Q: What surface of the target does the binder cover?

A: The binder, an antibody Fv, covers strands, their adjoining loops and a neighbouring helix on a single-stranded DNA-binding protein from Planococcaceae. Every structure and outcome here is computed, not measured.

Q: The target sequence is: MNQVGIVGRLTKDPVTRVMNEGRVHTSFIVAISRNYKNQKGDVETDFVLCSTWGRPAHNVSKYCRKGSLVAVTGRLQSRHYDKDDGTRIYVTEVQGDQIRFLDKKKAAEEETARKQQEPQSEEDFDFQPPGTEQVNV

The starting Fv is: VH: EVKLVESGGGLVKPGGSLKLSCAASGFTEKAPLQSWVRQSPEKRLEWVAEVVVIEDFEYYPDTVTGRFTISRDNAKNILYLEMSSLRSEDTAMYYCTRKVYNKKLKKRFFYWGQGTLVTVSA VL: DILLTQSPASLSASVGETVTITCRASENIDKEFAWYQQKQGKSPQLLVYNAYKLAEGVPSRFSGSGSDTQFSLKINTLQPEDFGTYYCQHMQVNKKTFGGGTKLEIK

In silico complex, binder last:
Amino acid sequence: MNQVGIVGRLTKDPVTRVMNEGRVHTSFIVAISRNYKNQKGDVETDFVLCSTWGRPAHNVSKYCRKGSLVAVTGRLQSRHYDKDDGTRIYVTEVQGDQIRFLDKKKAAEEETARKQQEPQSEEDFDFQPPGTEQVNV
Amino acid sequence: EVKLVESGGGLVKPGGSLKLSCAASGFTEKAPLQSWVRQSPEKRLEWVAEVVVIEDFEYYPDTVTGRFTISRDNAKNILYLEMSSLRSEDTAMYYCTRKVYNKKLKKRFFYWGQGTLVTVSA
Amino acid sequence: DILLTQSPASLSASVGETVTITCRASENIDKEFAWYQQKQGKSPQLLVYNAYKLAEGVPSRFSGSGSDTQFSLKINTLQPEDFGTYYCQHMQVNKKTFGGGTKLEIK
């Protein structure tokens, strides 16, 4: 069994590409706060790489932006890509089968923006997974 | 020989409508991305419509959303741009484009037509 | 939306010189980046895609570099046919913008 469900907010605008074979792919990162505090009393955040294809990819590209609240259901998927220097990077991501938009229209977008004024640090994460189109050629 | 030929441009008054056509010939490969790009008199380039052919998804920038519609006639290999509620800032040379991936050469090809002029003035 | 700031806006150079045109993105766009050449009276033509890959038929004196937010187009040993206007572009399906252009003129 391979099943994942997550709820969280996008760390940046999603990235949508048409692959060489003509299919639409969208990638995004979901920030998920842990439901417990660490020893310093802080709630840590997990940054989960997600991708999806076809109509869900199209819908994420149209209706989501930085700070959007989403529920993603799907499965874990392992892939790899090679950097320009030949180093191979292995990535585990959520392959989204269904994405539900928990913010609605402009009012939800306005509230989401206010809540997202203090995101976690972004310098340790790749906002766009490199090599997605090379993997799918 | 691969060719994209735009037509249907002309002079139109503000608030008017116009339908552009782009006839394609010589393509042996499917073009998964087909789009319209305009160039203003100030030489600024702006993408204004795109269709993802396999899924038939349409994308537009906010500057033209609700006013422009991209469509296709696959049998005639024609791409259309229907423009309504035209404004003076829509005055531009309109190019159609196709992006093709050649599997044999492992290269991408971006094709542009020569453009059709749309002038919106009172 | 992603803004592309292209510099310089114009550039004068002699045949045989080497020039560099830059383009800065307001956000990280990885290598989803292209360069175009437009000669007067003609449509734009692709020079470079994926930031560094030369399009078919483009001479090797052209080279693209950069990633993330900083991109450059270098033209070695300028030829008379290289004068014109150059544009950068990022190439996401639903978010595409062009730079303002760089006019390359003969000195």

H: and L: mark the binder's heavy and light chains, numbered sequentially; unprefixed residues are the target's. Should I expect H:F110Y + L:E32D to leave binding intact, or change it?

A: Change it for the better, by prediction, so this mutant becomes the current lead. In CDR-L1, the shorter aspartate keeps glutamate's salt bridge to R17 and adds a hydrogen bond to N136. That may explain the gain, though H:F110Y, without steady contact before or after, could also contribute.

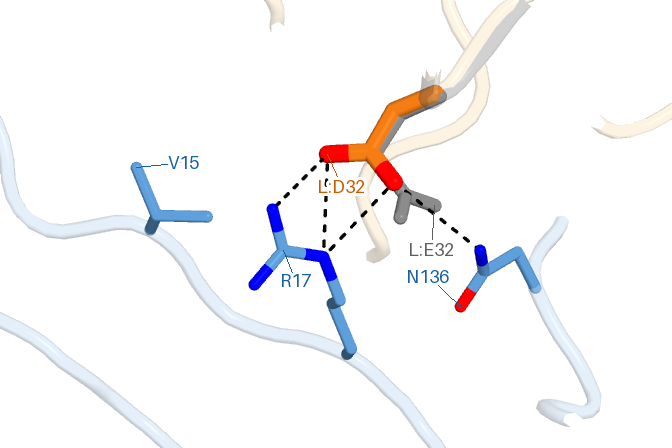
L:E32D near V15, R17 and N136, with the old binder laid onto the new pose: old side chain gray, new one orange, target residues blue. Each close-up shows one of several predicted models, with close polar atoms joined by dashes; only those that persist from model to model count as bonds in the text.

Q: If we introduce H:Y59R + H:R108I, should the binder improve?

A: No, expect a decline. In CDR-H2, H:Y59 rests against the helix residue H58 and hydrogen-bonds to it; arginine bonds to S61 instead. Position H:108 touches V135 either way. The pose shifts and H:F57 loses G54 and R55, suggesting a poorer fit along the helix.

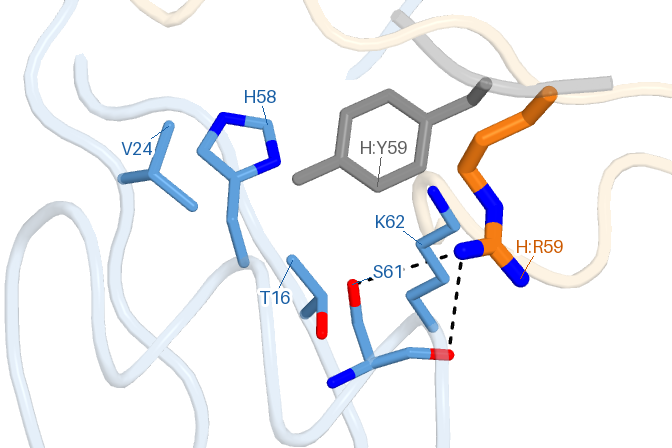
H:Y59R near H58, S61 and K62.

Q: Would H:L33S + H:Y101F + L:N50I bind less well than the current lead?

A: No, about as well in the prediction, and the lead stays. Serine gives up H:L33's contacts with V18 and V137, while L:50 trades a glancing touch on N136 for one on V137. In CDR-H3, phenylalanine meets N20 as tyrosine does, so that hydroxyl appears dispensable.

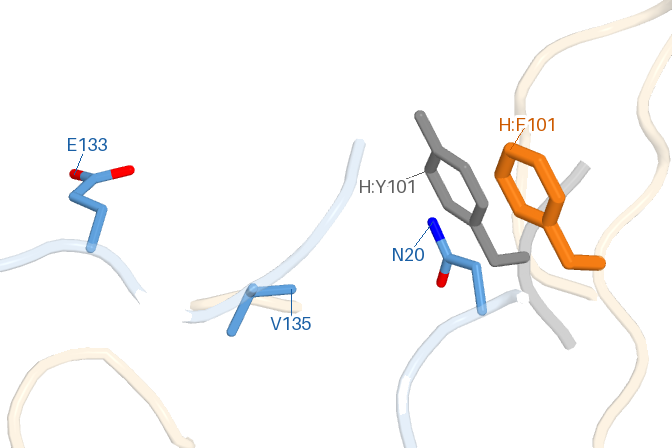
H:Y101F near N20, E133 and V135.

Q: Does H:R108Y + L:Q92E preserve binding or alter it?

A: It is predicted to weaken it. H:R108 lies against V135, whereas tyrosine only grazes Q134, and H:Y101 loses N20 as the pose moves. L:E92 keeps the V15 contact and adds a hydrogen bond to the T16 backbone, which apparently cannot make up for those losses.

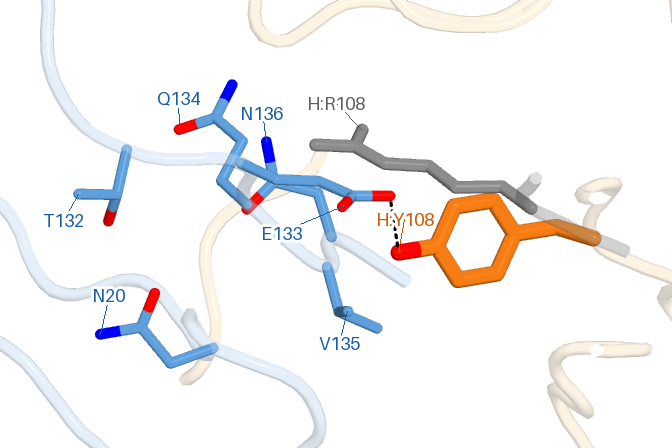
H:R108Y near N20, Q134 and V135.

Q: Should we expect an improvement from H:E55V + H:F57L + L:K95I?

A: No, expect a steep decline. In the lead, H:E55 pairs with R55, L:K95 pairs with D13, and the H:F57 ring nestles against V24, G54, R55 and H58. The mutant cannot be placed reliably, so its contacts are unknown. Removing both charges and the ring together is plausibly too much.

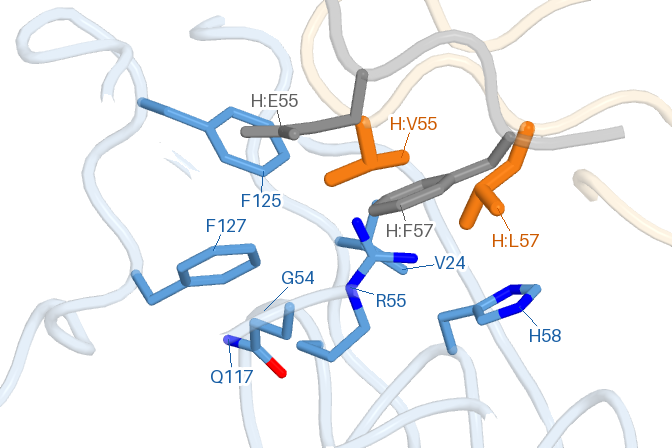
H:F57L and H:E55V near V24, G54, R55 and H58.

Q: Would H:F57I + H:Y59I + L:D32Y be a weaker binder than the lead?

A: Yes, far weaker by prediction, again without a trustworthy placement. Isoleucines replace both rings that meet H58, and tyrosine cannot supply L:D32's salt bridge to R17. Any of these could be responsible.

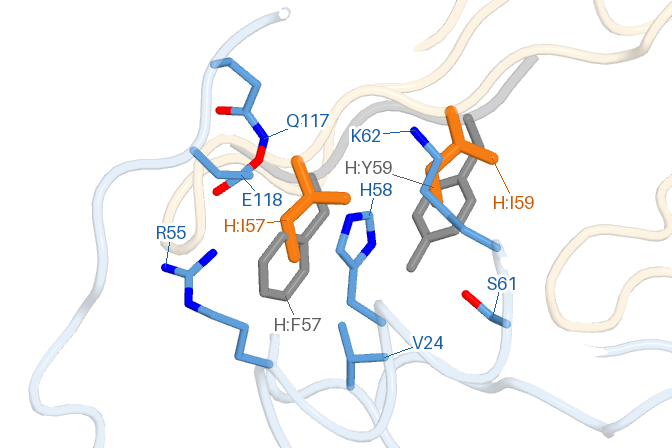
H:F57I and H:Y59I near V24, R55 and H58, with the mutant laid onto the earlier pose.

Q: Should H:P32L + H:K106G + L:D30N leave binding as it is?

A: It changes it greatly for the better in the prediction, making this the current lead. In CDR-H1, proline merely brushes G22, while leucine reaches N20. L:N30 gives up aspartate's salt bridge to R17, and H:106 has no steady contact in either form. In the shifted pose, H:E55 meets R23 and hydrogen-bonds to the V24 backbone, and H:R108 bonds to the V18 backbone. This hold on the strands may outweigh lost contacts such as H:V52 with V18, but no substitution earns the credit alone.

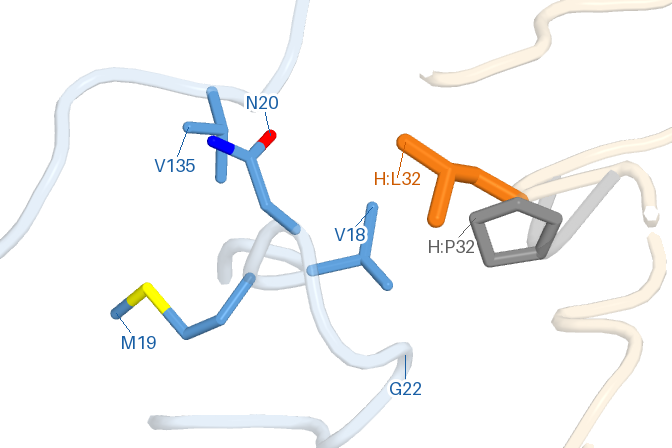
H:P32L near V18, N20 and G22.

Q: If we add H:F57S + H:Y110G, does the binder get better?

A: No, a large decline is expected. Serine keeps H58 but cannot span V24, G54 and R55 as phenylalanine does. Glycine loses the V137 contact that H:Y110 makes in this lead. Both remove a broad ring, probably leaving the interface less well filled.

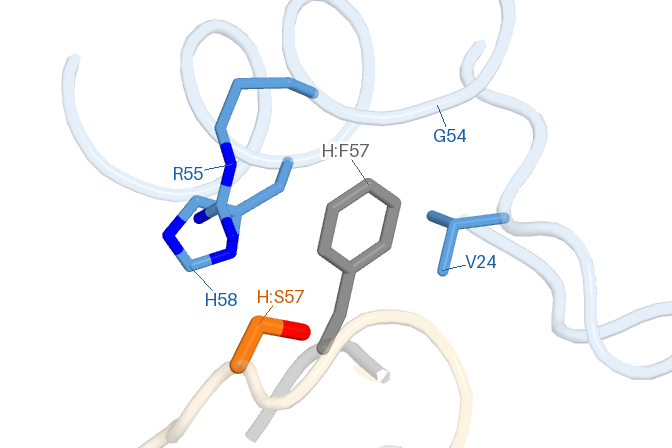
H:F57S near V24, G54, R55 and H58.

Q: Would H:F57L + H:Y110V bind less well than the lead?

A: Yes, much less well, as modelled. Leucine retains V24, R55 and H58 but misses G54, and valine loses V137. Hydrophobic character alone seems insufficient at one or both positions; this pairing cannot tell us which.

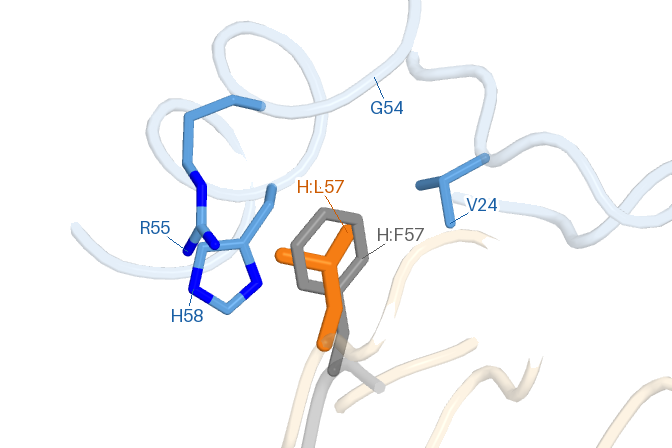
H:F57L near V24, G54, R55 and H58.

Q: Should I expect binding to change with H:Y59F + H:Y101R + H:Y110F?

A: Yes, for the worse, by prediction. Without its hydroxyl, H:F59 still touches H58 but loses the hydrogen bond, and trades K62 for T16. H:R101 leaves N20 for a salt bridge with E21, while H:F110 keeps V137. H:L32 also loses N20, and H:R108 its bond to V18, so the new charge pair may come at the expense of the surrounding fit.

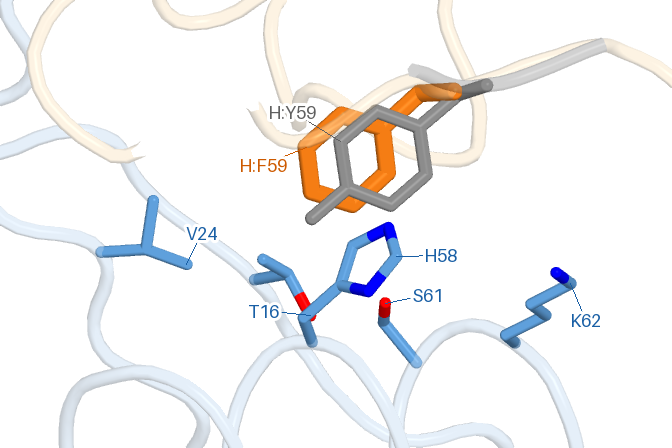
H:Y59F near T16, H58 and K62.

Q: Would introducing H:L32H + L:N94P improve the binder?

A: No, expect a sharp drop. Histidine lies against E21 instead of leucine's N20. In CDR-L3, proline has no side-chain donor to replace L:N94's hydrogen bond to the S61 backbone. Backbone bonds from H:R108 to V18 and L:Q92 to T16 vanish too, suggesting that both loop and helix are held more loosely.

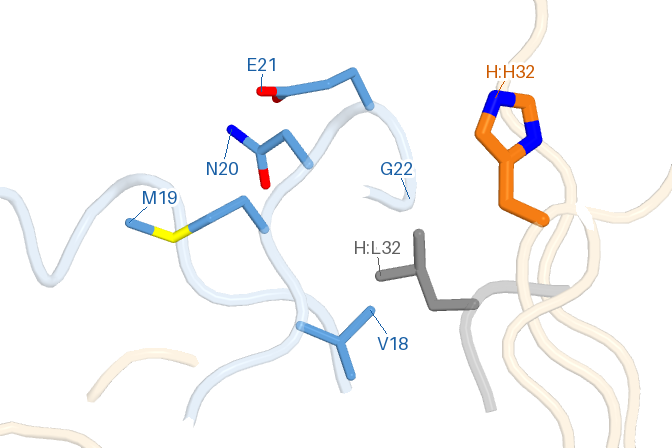
H:L32H near N20, E21 and G22.

Q: Would H:I54K + H:K99L fall short of the current lead?

A: No, it is predicted to bind better and becomes the lead. In CDR-H2, lysine keeps isoleucine's contact with G22 and adds a hydrogen bond to the E21 backbone; a long, flexible donor plausibly suits this loop. H:L99 loses lysine's contact with V137, and L:Q92 its bond to T16. The separate effects of the substitutions are unknown.

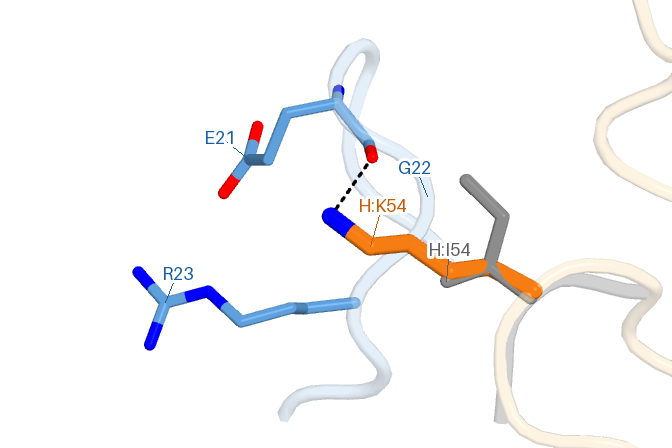
H:I54K near E21, G22 and R23, with the old binder laid onto the new pose.

Q: Does H:F109Y + L:K95R leave binding intact?

A: It does, in the prediction, and the lead stands. Arginine preserves lysine's salt bridge to D13 and lies closer against that residue, while H:109 has no steady partner either way. New contacts from L:N28 to K12 and D126 bring no evident benefit.

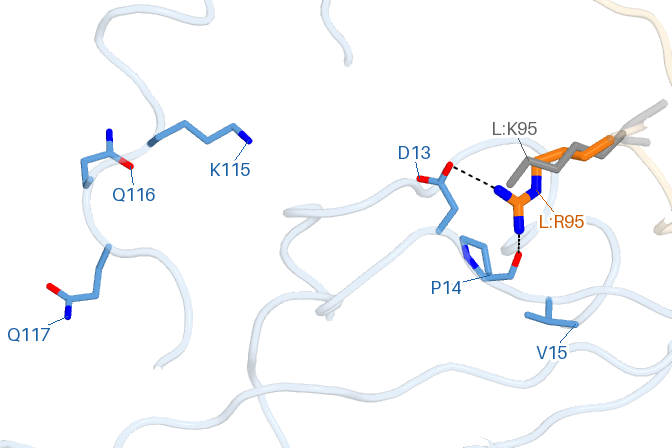
L:K95R near D13, P14 and V15.

Q: Should we expect a gain from H:F109Y + L:Y52K + L:M91E?

A: No, expect no meaningful change. Neither light-chain position holds the target steadily before or after, which may be why new charges are tolerated. H:Y109 only skims N136 and V137, and L:Q92 regains its bond to T16 without apparent advantage.

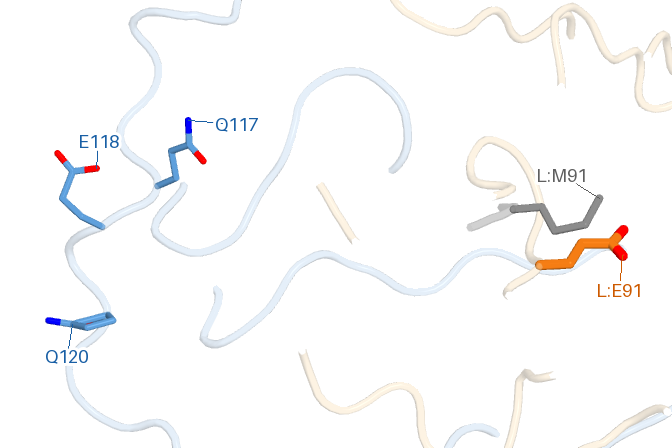
L:M91E near Q117, E118 and Q120.

Q: Would H:V100T + H:F109Y bind less well?

A: No, about equally, as computed. Each substitution puts a hydroxyl on a CDR-H3 side chain, but neither old nor new residues engage the target steadily.

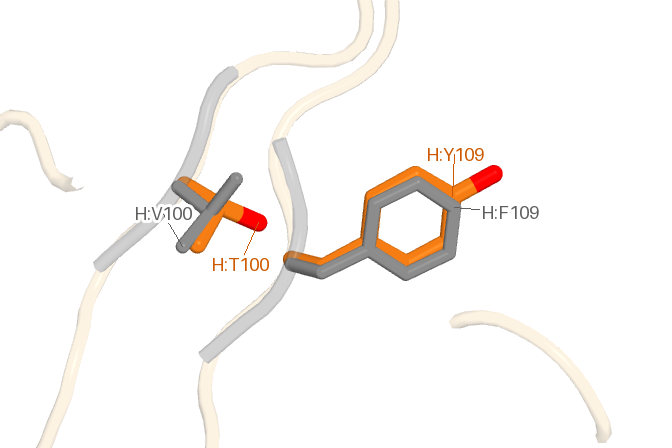
H:F109Y and H:V100T, with no target residue close enough to be drawn.

Q: Should I expect H:K107R + L:K95R to alter binding?

A: No, predicted binding is much the same. H:107 remains without a steady partner. L:R95 keeps the D13 salt bridge, touches P14 and hydrogen-bonds to the S61 and C64 backbones. These extra contacts yield no gain, suggesting that the positive charge is what counts.

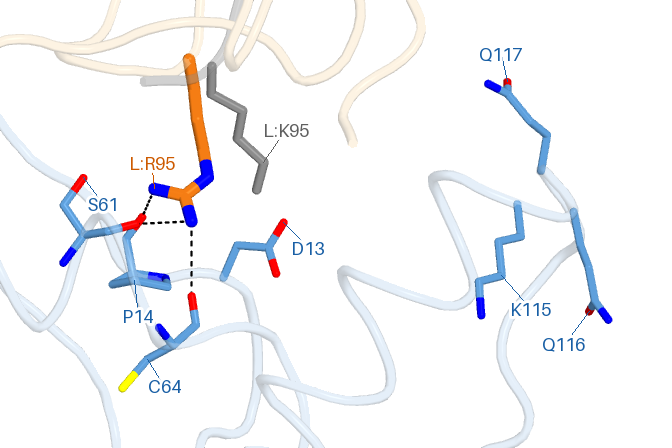
L:K95R near D13, P14, S61 and C64.

Q: If we introduce L:D32Q + L:V93H + L:N94Q, should the binder improve?

A: No, expect a large decline, with a different pose. Neutral L:Q32 loses the R17 salt bridge and only brushes D124 and D126. L:V93 lies along T16, R17 and V18, bonding backbone to backbone with T16; histidine meets D13 and R65 instead. L:Q94 leaves S61 for H58 and K62. The light chain's alignment with the strand is lost, a likely cause of the drop.

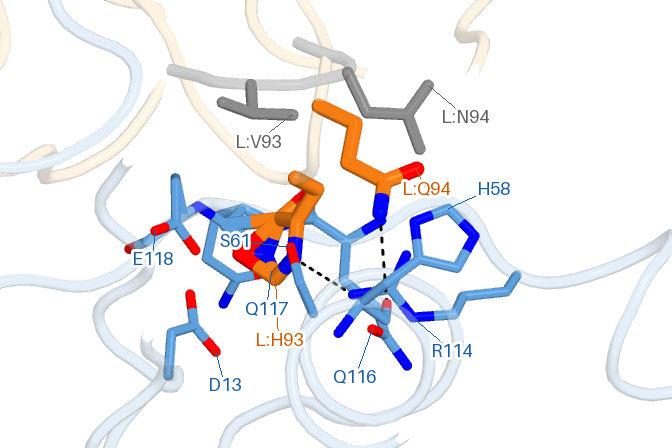
L:V93H and L:N94Q near D13, H58 and S61, with the old binder laid onto the new pose.

Q: Which design comes out best overall?

A: The one carrying H:P32L + H:I54K + H:K99L + H:K106G + H:F110Y + L:D30N + L:E32D. It is predicted to bind far better than the start, with a confidently modelled interface.

Its sequence is: VH: EVKLVESGGGLVKPGGSLKLSCAASGFTEKALLQSWVRQSPEKRLEWVAEVVVKEDFEYYPDTVTGRFTISRDNAKNILYLEMSSLRSEDTAMYYCTRLVYNKKLGKRFYYWGQGTLVTVSA VL: DILLTQSPASLSASVGETVTITCRASENINKDFAWYQQKQGKSPQLLVYNAYKLAEGVPSRFSGSGSDTQFSLKINTLQPEDFGTYYCQHMQVNKKTFGGGTKLEIK

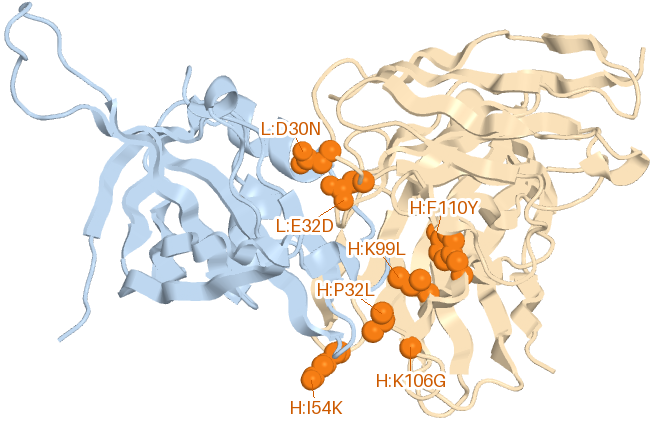
The whole final complex, with the target pale blue, the binder pale orange and side chains that differ from the start as orange spheres.

Q: What does this target want from a binder?

A: At the helix, the predictions favor aromatic rings: H:F57 spanning V24, G54, R55 and H58, and H:Y59 hydrogen-bonding to H58. Beside them, the short amide of L:N94 holds S61.

Along the strands and their connecting loop, they favor compact hydrophobic side chains, with L:V93 along T16 to V18 and H:L32 against V18 and N20, plus a ring at H:101 against N20. Polar residues bond to the target's backbone: H:K54 to E21, H:E55 to V24 and H:R108 to V18. Charges are best matched, with an acid at L:32 for R17 and lysine or arginine at L:95 for D13.

They disfavor shrinking the rings at H:57 and H:110, replacing H:Y59, or disturbing L:V93 and L:N94, while modest changes at H:100, H:107 and H:109 make little difference. Because every mutant combines substitutions, each preference for a single position remains an inference.